A tryptophan stood out among the mostly helical residues that formed the binding site on heme oxygenase from Marivivens niveibacter, here the target of a 73-residue minibinder. All structures and binding outcomes below were predicted by computation, and none came from an assay.

Target sequence, possibly a single domain: MFDPFLNDPDSNLGWYLAAQRAGLSALFRDQKPEQALCAELVPDLIDRLDHDLQQMGRRSYAVVTPGPIDPVACDYLVLGSRLGTEVIRRKLFASAERKTVPSYFQTVSDTNLWREHCAILDQIDPTTARARTIIKDVRRGFRIFETAAQSQQD

Starting binder: MFEEFKERMREIIRQSPSPPFDPIDFEEELEEVENFDDLLELIAAYWWFGPGFSEDAEQHFLFLQEILQAKRQ

The two are predicted to dock like this:
């Protein structure tokens, strides 16, 4: 769904950032993610998005969520987005001055969280009800970002 | 075993209903992947941008679990 940004970054940067802000906020709105690895990272990411959107004069509009999402699924969505964000930074912003790179694309202090997440996944028996809940909630999390992308279009 | 997973990911990229991402060429990125940890990272990054990813979320997550299991061996 974020293909338009990859195909025309200059035209779609504000839309992409607004969608990320809306999706992250909705993903964590309805739960107390004390067990989520990303509990401290997400507020930092939202602050970066708010800064970038303010610099662009663009707003992000809240989206409705269907309810709580398993903390492991939430972590997967956030960390997957950061791995994708690193690919974008390397391809689109590698030669740009740091002050011209949106704050959301700059590196954060989170380099070991993906590996910790994979260790948690590795300990979960895939035949369990918990594993099925996590898989369902990963789908629900991606759906939130699809809704966010649709709702931020002008 | 690693090469089998790399080939499965290559096929997923090639069969995508959307064209390859410009300026990001995930097939080119995949060819430089040499271990399970880098493969897991590429797969997660790819799925963030892939078409219809909410529809494929279950298959994608099961694929990651297969790779993690293979890495233990």
């Amino acid at each position: 769904m974020f293909d338009p940004f990859l195909n025309d970054p200059d035209s779609n940067l504000g839309w992409y950032l607004a969608a990320q802000r809306a999706g992250l906020s909705a993903l964590f709105r309805d739960q107390k993610p004390e067990q989520a690895l990303c509990a401290e990272l997400v507020p930092d990411l939202i602050d970066r998005l708010d800064h970038d959107l303010q610099q662009m004069g663009r707003r992000s509009y809240a989206v409705v969520t269907p309810g709580p999402i398993d903390p492991v699924a939430c972590d997967y969505l956030v960390l997957g987005s950061r791995l994708g964000t690193e690919v974008i930074r390397r391809k689109l912003f590698a030669s740009a001055e740091r002050k011209t790179v949106p704050s959301y694309f700059q590196t954060v202090s989170d380099t070991n969280l993906w590996r910790e997440h994979c260790a948690i996944l590795d300990q979960i028996d895939p035949t369990t009800a918990r594993a099925r809940t996590i898989i369902k909630d990963v789908r629900r999390g991606f759906r939130i970002f699809e809704t966010a992308a649709q709702s931020q279009q002008d | 075993m690693f090469e089998e997973f790399k080939e499965r990911m290559r096929e997923i990229i090639r069969q995508s209903p959307s064209p390859p991402f410009d300026p990001i060429d995930f097939e080119e990125e995949l060819e430089e992947v040499e271990n399970f940890d880098d493969l897991l990272e590429l797969i997660a990054a790819y799925w963030w941008f892939g078409p219809g990813f909410s529809e494929d979320a279950e298959q994608h997550f099961l694929f990651l679990q297969e790779i993690l299991q293979a890495k233990r061996q």

Every mutation was in the binder, and each mutant was built on and compared with the current lead, initially the starting design.

## Mutant 1

Glu29Ser, Glu41Arg and Leu68Ile replaced a salt-bridge partner of target Arg90 and Lys91, a contact with target Leu83 and Trp114, and a contact with target Leu121 and Asp122, respectively. Together they produced a predicted loss in binding. Ser29 only hydrogen-bonded to Lys91, Arg41 came near the like-charged Arg90, and Ile68 lay against target Cys118 and Leu121. Removing acids and adding a base probably suited this positive patch poorly.

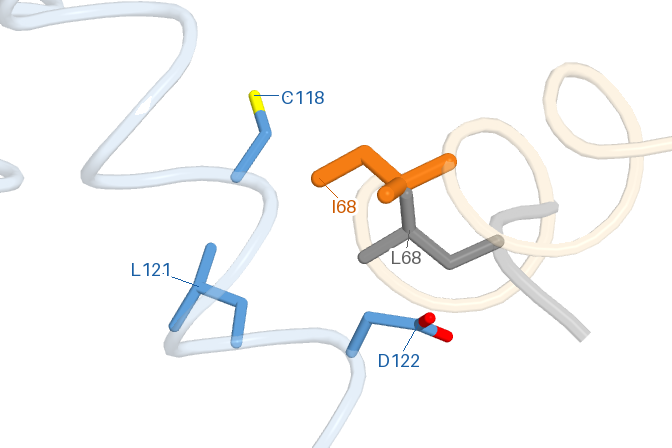
Leu68Ile beside target Cys118, Leu121 and Asp122, with the old side chain gray, the new one orange and target residues blue. These views use one predicted model apiece and draw its polar contacts as dashes; the description keeps to bonds found in a majority of the models.

## Mutant 2

Arg72Lys exchanged the base paired with target Asp122. Following this mutation, the binder was predicted to bind more weakly. Lysine kept the salt bridge, so local contacts did not explain the decline, although the binder's distant Trp48 lost its hydrogen bond to target Tyr16.

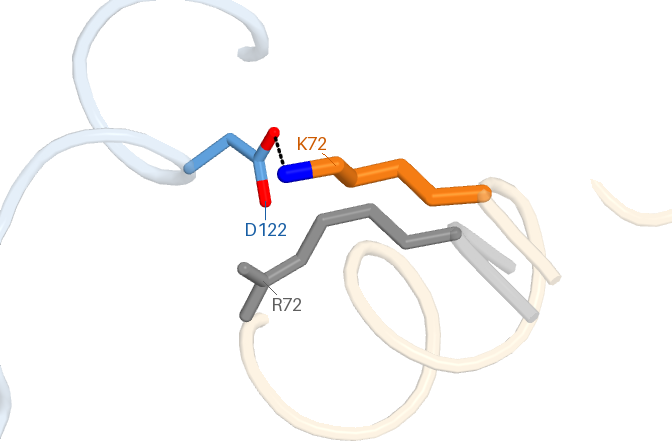
Arg72Lys beside target Asp122.

## Mutant 3

Pro23Leu altered a loop residue that rested on target Leu92. The binder bearing it was predicted to stick far better, and became the current lead. Leu23 packed against target Leu6, Ile88 and Lys91 and formed a backbone-to-backbone hydrogen bond with Leu6. Leucine offers a longer nonpolar side chain and the amide hydrogen that proline lacks, and both may have helped.

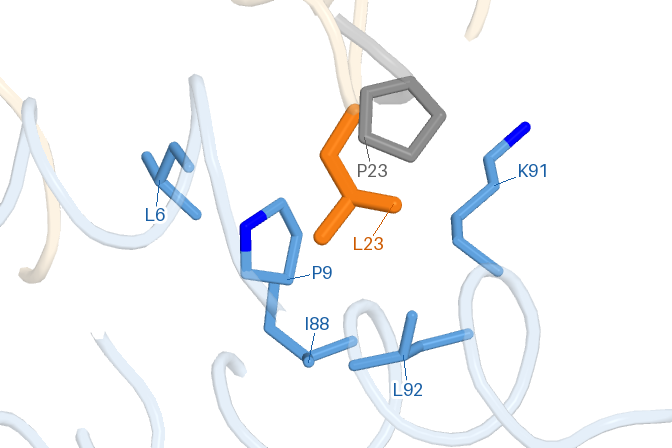
Pro23Leu among target Leu6, Pro9, Ile88, Lys91 and Leu92.

## Mutant 4

Glu58Leu, Leu62Met and Leu68Gly changed helix 4 residues that touched target Ile135, Pro126, and Cys118 with Asp122, respectively. The predicted result was, in short, far worse. Leu58 still met Ile135, but Met62 and Gly68 made no lasting contact. Lost packing was a likely cause, and glycine also tends to destabilize helices.

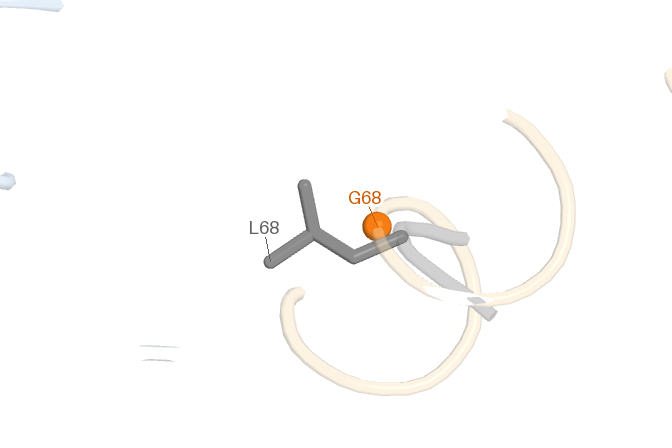
Leu68Gly, with the old binder laid onto the new pose and no target residue close enough to draw.

## Mutant 5

Phe21Val, Glu29Phe and Leu64His replaced a ring on target Asp3 and Leu6, the acid paired with target Lys91, and a leucine grazing target Tyr76 and Leu121. Introduced into the current lead, they caused a large predicted loss in binding. Val21 retained Leu6, Phe29 merely leaned on Lys91, and His64 met target Tyr76 and Trp114. Losing the salt bridge and the binder's Leu23 backbone bond may have outweighed the added packing.

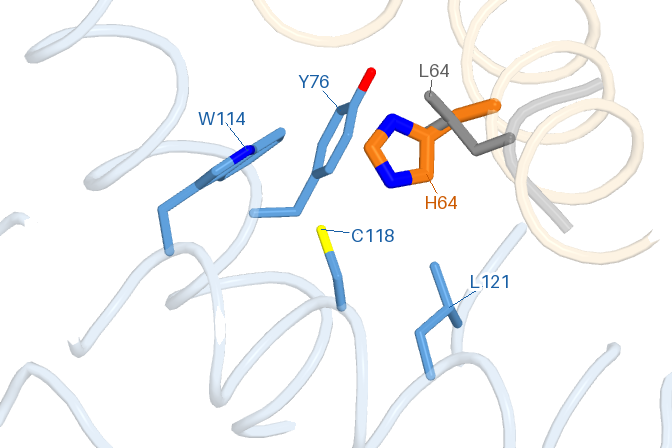
Leu64His near target Tyr76, Trp114, Cys118 and Leu121.

## Mutant 6

Trp48Gln removed a helix 3 ring lodged among target Phe2, Leu77, Gly80, Ser81, Phe142 and Phe145. Afterward, predicted binding was weaker. Gln48 hydrogen-bonded to the Leu77 backbone and touched Gly80 and Ser81, but reached none of the phenylalanines. A smaller, polar side chain apparently underfilled this aromatic pocket.

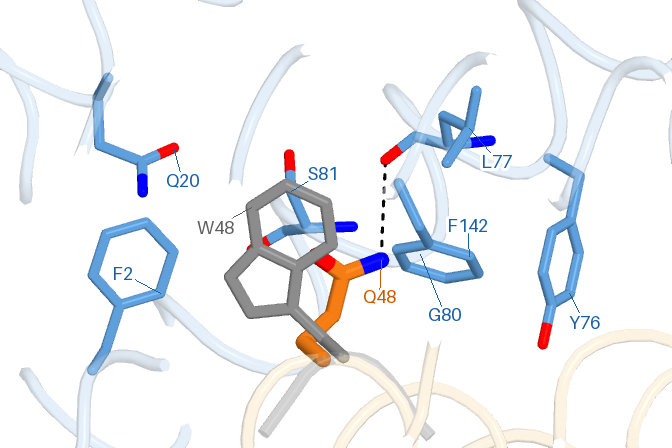
Trp48Gln among target Phe2, Leu77, Gly80, Ser81 and Phe142.

## Mutant 7

Leu40Phe, Phe53Leu and Phe61Tyr altered a marginal contact with target Trp114, a ring on target Phe142, and a ring enclosed by target Tyr76, Leu121, Ile134, Ile135 and Val138. This mutant was predicted to stick far worse than the current lead. Phe40 had no stable partner, Leu53 only brushed target Glu146, and Tyr61 kept the same neighbors. Placing a hydroxyl in that largely nonpolar pocket may have been costly, though it was never tested alone.

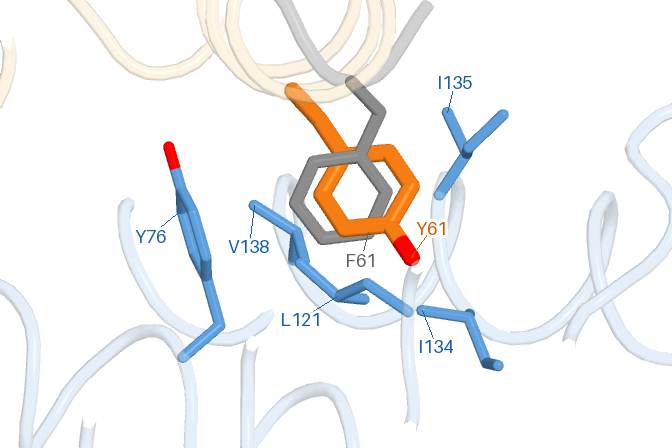
Phe61Tyr among target Tyr76, Leu121, Ile134, Ile135 and Val138.

## Mutant 8

Leu23Ser, Glu29Asp and Ala45Tyr changed the leucine on target Leu6, Ile88 and Lys91, the acid paired with Lys91, and an alanine on target Leu83. The computed verdict was much worse. Ser23 hydrogen-bonded to the Leu6 backbone but lost the packing, Asp29 preserved the salt bridge, and Tyr45 met target Gly84 and Val87. Lost nonpolar bulk at 23 or crowding at 45 could have been responsible.

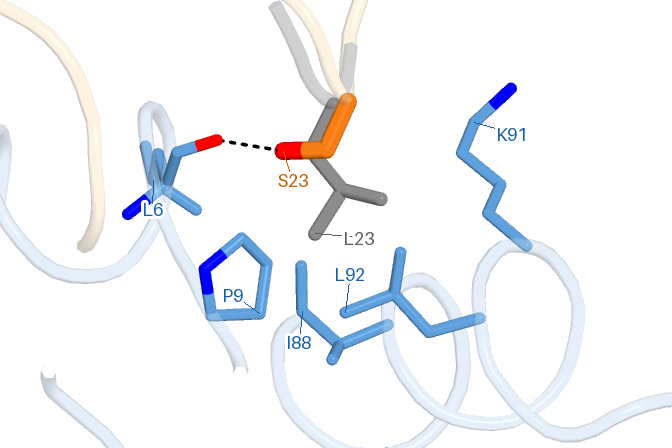
Leu23Ser near target Leu6, Ile88, Lys91 and Leu92.

## Mutant 9

Phe21Met, Leu23Lys and Leu68Phe replaced both loop residues packed on target Leu6 and the leucine on target Cys118 and Asp122. The combination lowered predicted binding. Met21 kept Leu6 and Phe68 added target Leu121, but Lys23 shifted to target Pro9 and Leu92 and gave up the backbone bond. A charged side chain plausibly fitted leucine's nonpolar niche poorly.

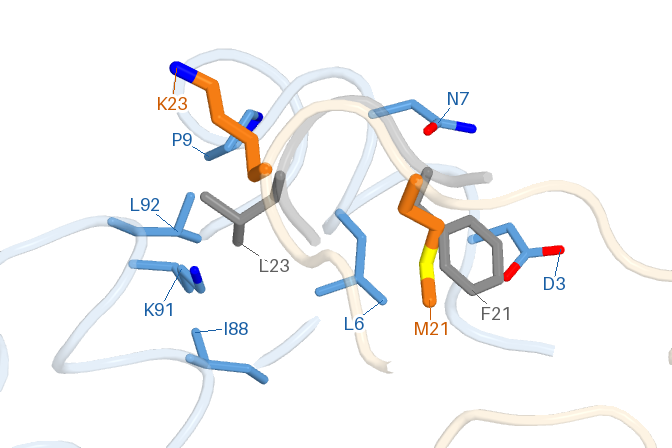
Leu23Lys and Phe21Met near target Asp3, Leu6, Pro9, Ile88 and Leu92.

## Mutant 10

Phe21Asn, Ala45Lys and Phe49Met altered contacts with target Asp3 and Leu6, with target Leu83, and with target Phe2, Leu6, Tyr16, Gly84 and Ile88, respectively. Following these mutations, the binder was expected to bind more weakly. Asn21 stayed on Leu6, and Lys45 and Met49 both reached target Val87, but Met49 lost Phe2 and Tyr16. The missing aromatic contacts may have mattered, as may the loss of the binder's Glu29 salt bridge.

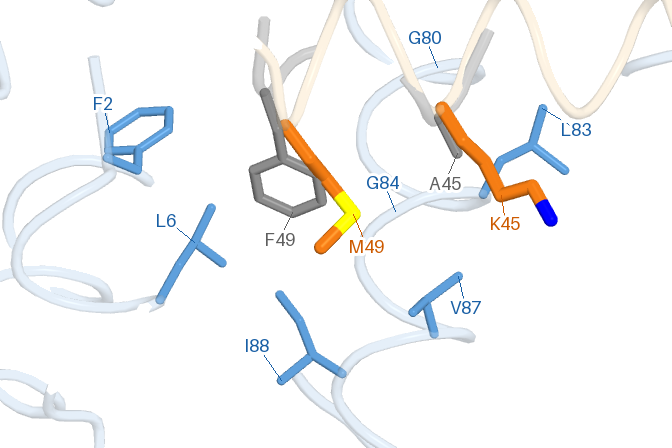
Phe49Met and Ala45Lys near target Phe2, Leu6, Leu83, Val87 and Ile88.

## Mutant 11

Ser18Asn changed a loop residue that grazed target Asp3. The binder bearing it was predicted to stick about as well as the current lead, which was retained. Asn18 was equally peripheral, which probably left little to gain or lose.

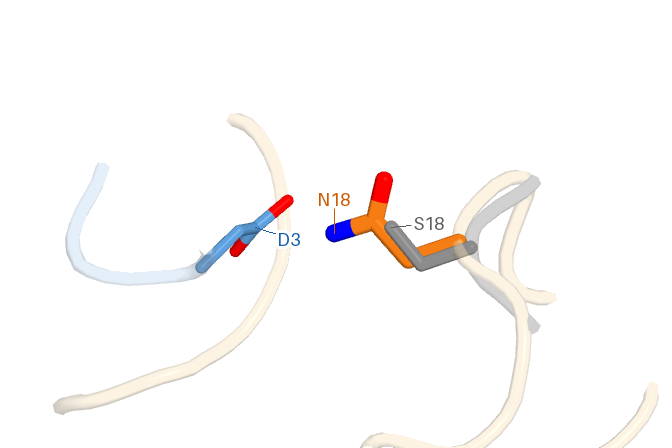
Ser18Asn beside target Asp3.

## Mutant 12

Phe26Trp and His60Gln replaced residues without lasting target contacts, while Ser54Ala replaced one lying against target Arg139. In a word, the prediction was better, and all three were carried forward. Trp26 brushed target Val87, Ala54 kept a backbone bond to Arg139 and packed on target Arg143, and Gln60 hydrogen-bonded to target Tyr76 while touching Phe142. The binder's Glu55 also paired with Arg143. Fuller engagement of helix 4 was a likely reason, though no mutation could be credited individually.

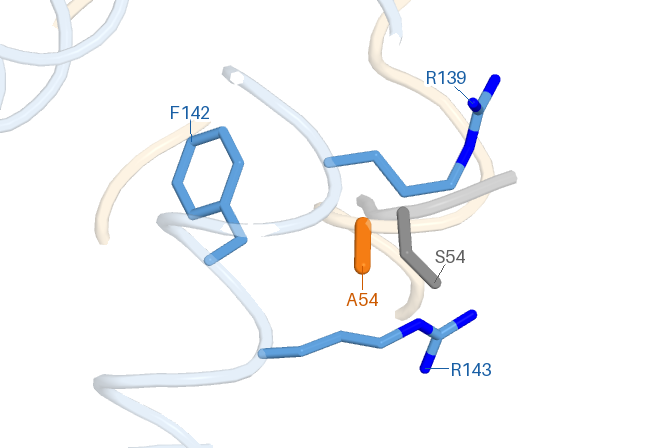
Ser54Ala near target Arg139, Phe142 and Arg143.

## Mutant 13

Phe21Thr, Asp22Glu and Phe53Ser changed a ring on target Asp3, Leu6 and Asn7, an acid grazing Leu6, and a ring on target Met1, Phe142 and Glu146. They produced a predicted gain in binding, and this mutant became the current lead. Thr21 retained Leu6 and Asn7, Glu22 skimmed both, and Ser53 retained Phe142. The binder's Leu23 recovered its backbone bond to Leu6, lost in the previous lead, and its Phe49 formed one with Met1. Smaller side chains perhaps let the backbones approach more closely.

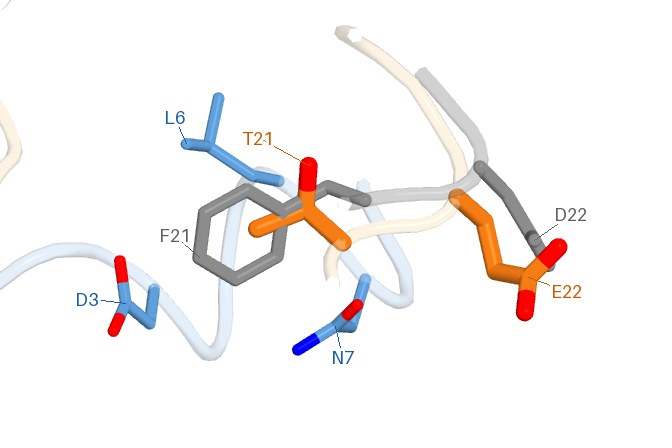
Phe21Thr and Asp22Glu near target Asp3, Leu6 and Asn7.

## Mutant 14

Ser18Asn, Phe36Tyr and Leu68Ile altered a faint contact with target Asp3, a residue off the interface, and a leucine on target Cys118, Leu121 and Asp122. Predicted binding was about as strong as before, and the mutations were not kept. Asn18 hydrogen-bonded to Asp3, Tyr36 stayed clear, and Ile68 matched leucine's contacts. Isoleucine thus seemed tolerable, suggesting that the decline in mutant 1 arose from its charge changes.

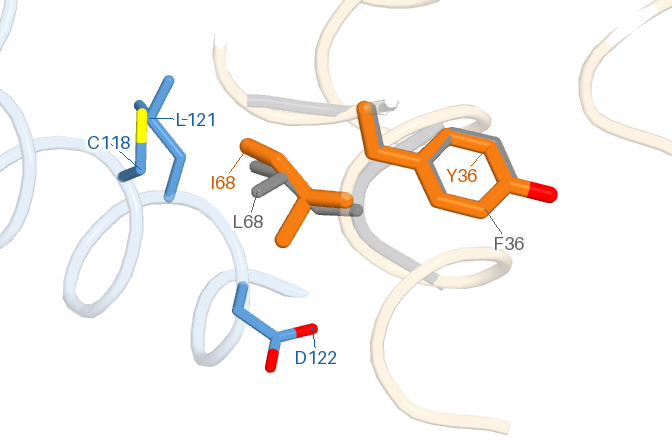
Leu68Ile, made with Phe36Tyr, near target Cys118, Leu121 and Asp122.

## Mutant 15

Ile24Val shortened a residue on target Leu6 and Val87, while Glu55Leu and Arg72Val removed salt bridges to target Arg143 and Asp122. This binder was predicted to stick worse than the current lead. Val24 kept only Val87, Leu55 scarcely reached target Arg139, and Val72 made no steady contact. Breaking the charge pairs probably contributed.

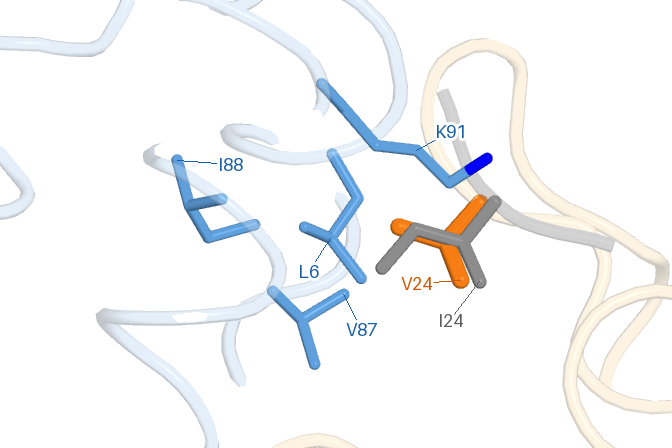
Ile24Val near target Leu6, Val87, Ile88 and Lys91.

## Mutant 16

Pro51Lys, Ala57Val and Gln60Leu changed a proline skimming target Met1 and Asp3, an alanine on target Val138 and Arg139, and the glutamine bonded to target Tyr76. The modelled outcome was, in a word, worse. Lys51 paired with Asp3 and Val57 added target Phe142, but Leu60 could only pack on Tyr76, and the binder's Phe49 lost its backbone bond to Met1. The forfeited hydrogen bonds may have outweighed the new contacts.

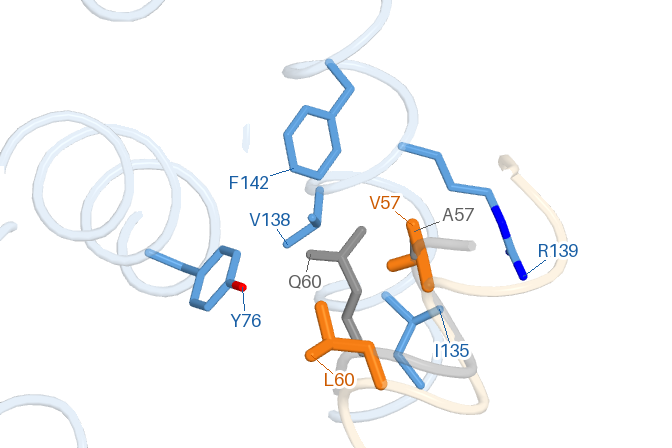
Ala57Val and Gln60Leu near target Tyr76, Val138, Arg139 and Phe142.

## The final design and the target's preferences

Mutant 13 was the best design overall, carrying Phe21Thr, Asp22Glu, Pro23Leu, Phe26Trp, Phe53Ser, Ser54Ala and His60Gln. It was predicted to bind far better than the start, with a confidently modelled interface.

Final binder: MFEEFKERMREIIRQSPSPPTELIDWEEELEEVENFDDLLELIAAYWWFGPGSAEDAEQQFLFLQEILQAKRQ

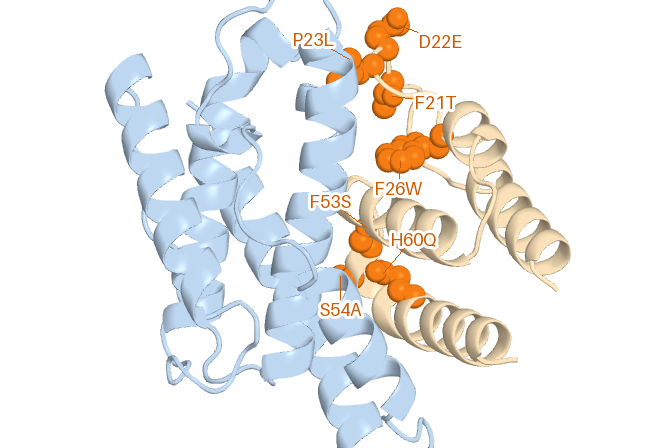
The final complex, with the target pale blue, the binder pale orange and side chains that differ from the start as orange spheres.

Single mutations gave the clearest guidance. The predictions favored leucine at binder position 23, against target Leu6 and Ile88; tryptophan at 48, among the target's phenylalanines; and arginine over lysine at 72, opposite target Asp122.

Less certainly, combined mutations favored phenylalanine at binder positions 49 and 61, leucine or isoleucine at 68, acids at 29 and 55 facing target Lys91 and Arg143, and glutamine at 60 for target Tyr76. Small polar residues served at 21 and 53, and alanine at 45, 54 and 57. The predictions argued against polar replacements at 23, 48 and 61, glycine at 68, positive charge near target Arg90, and trading salt bridges or hydrogen bonds for nonpolar side chains.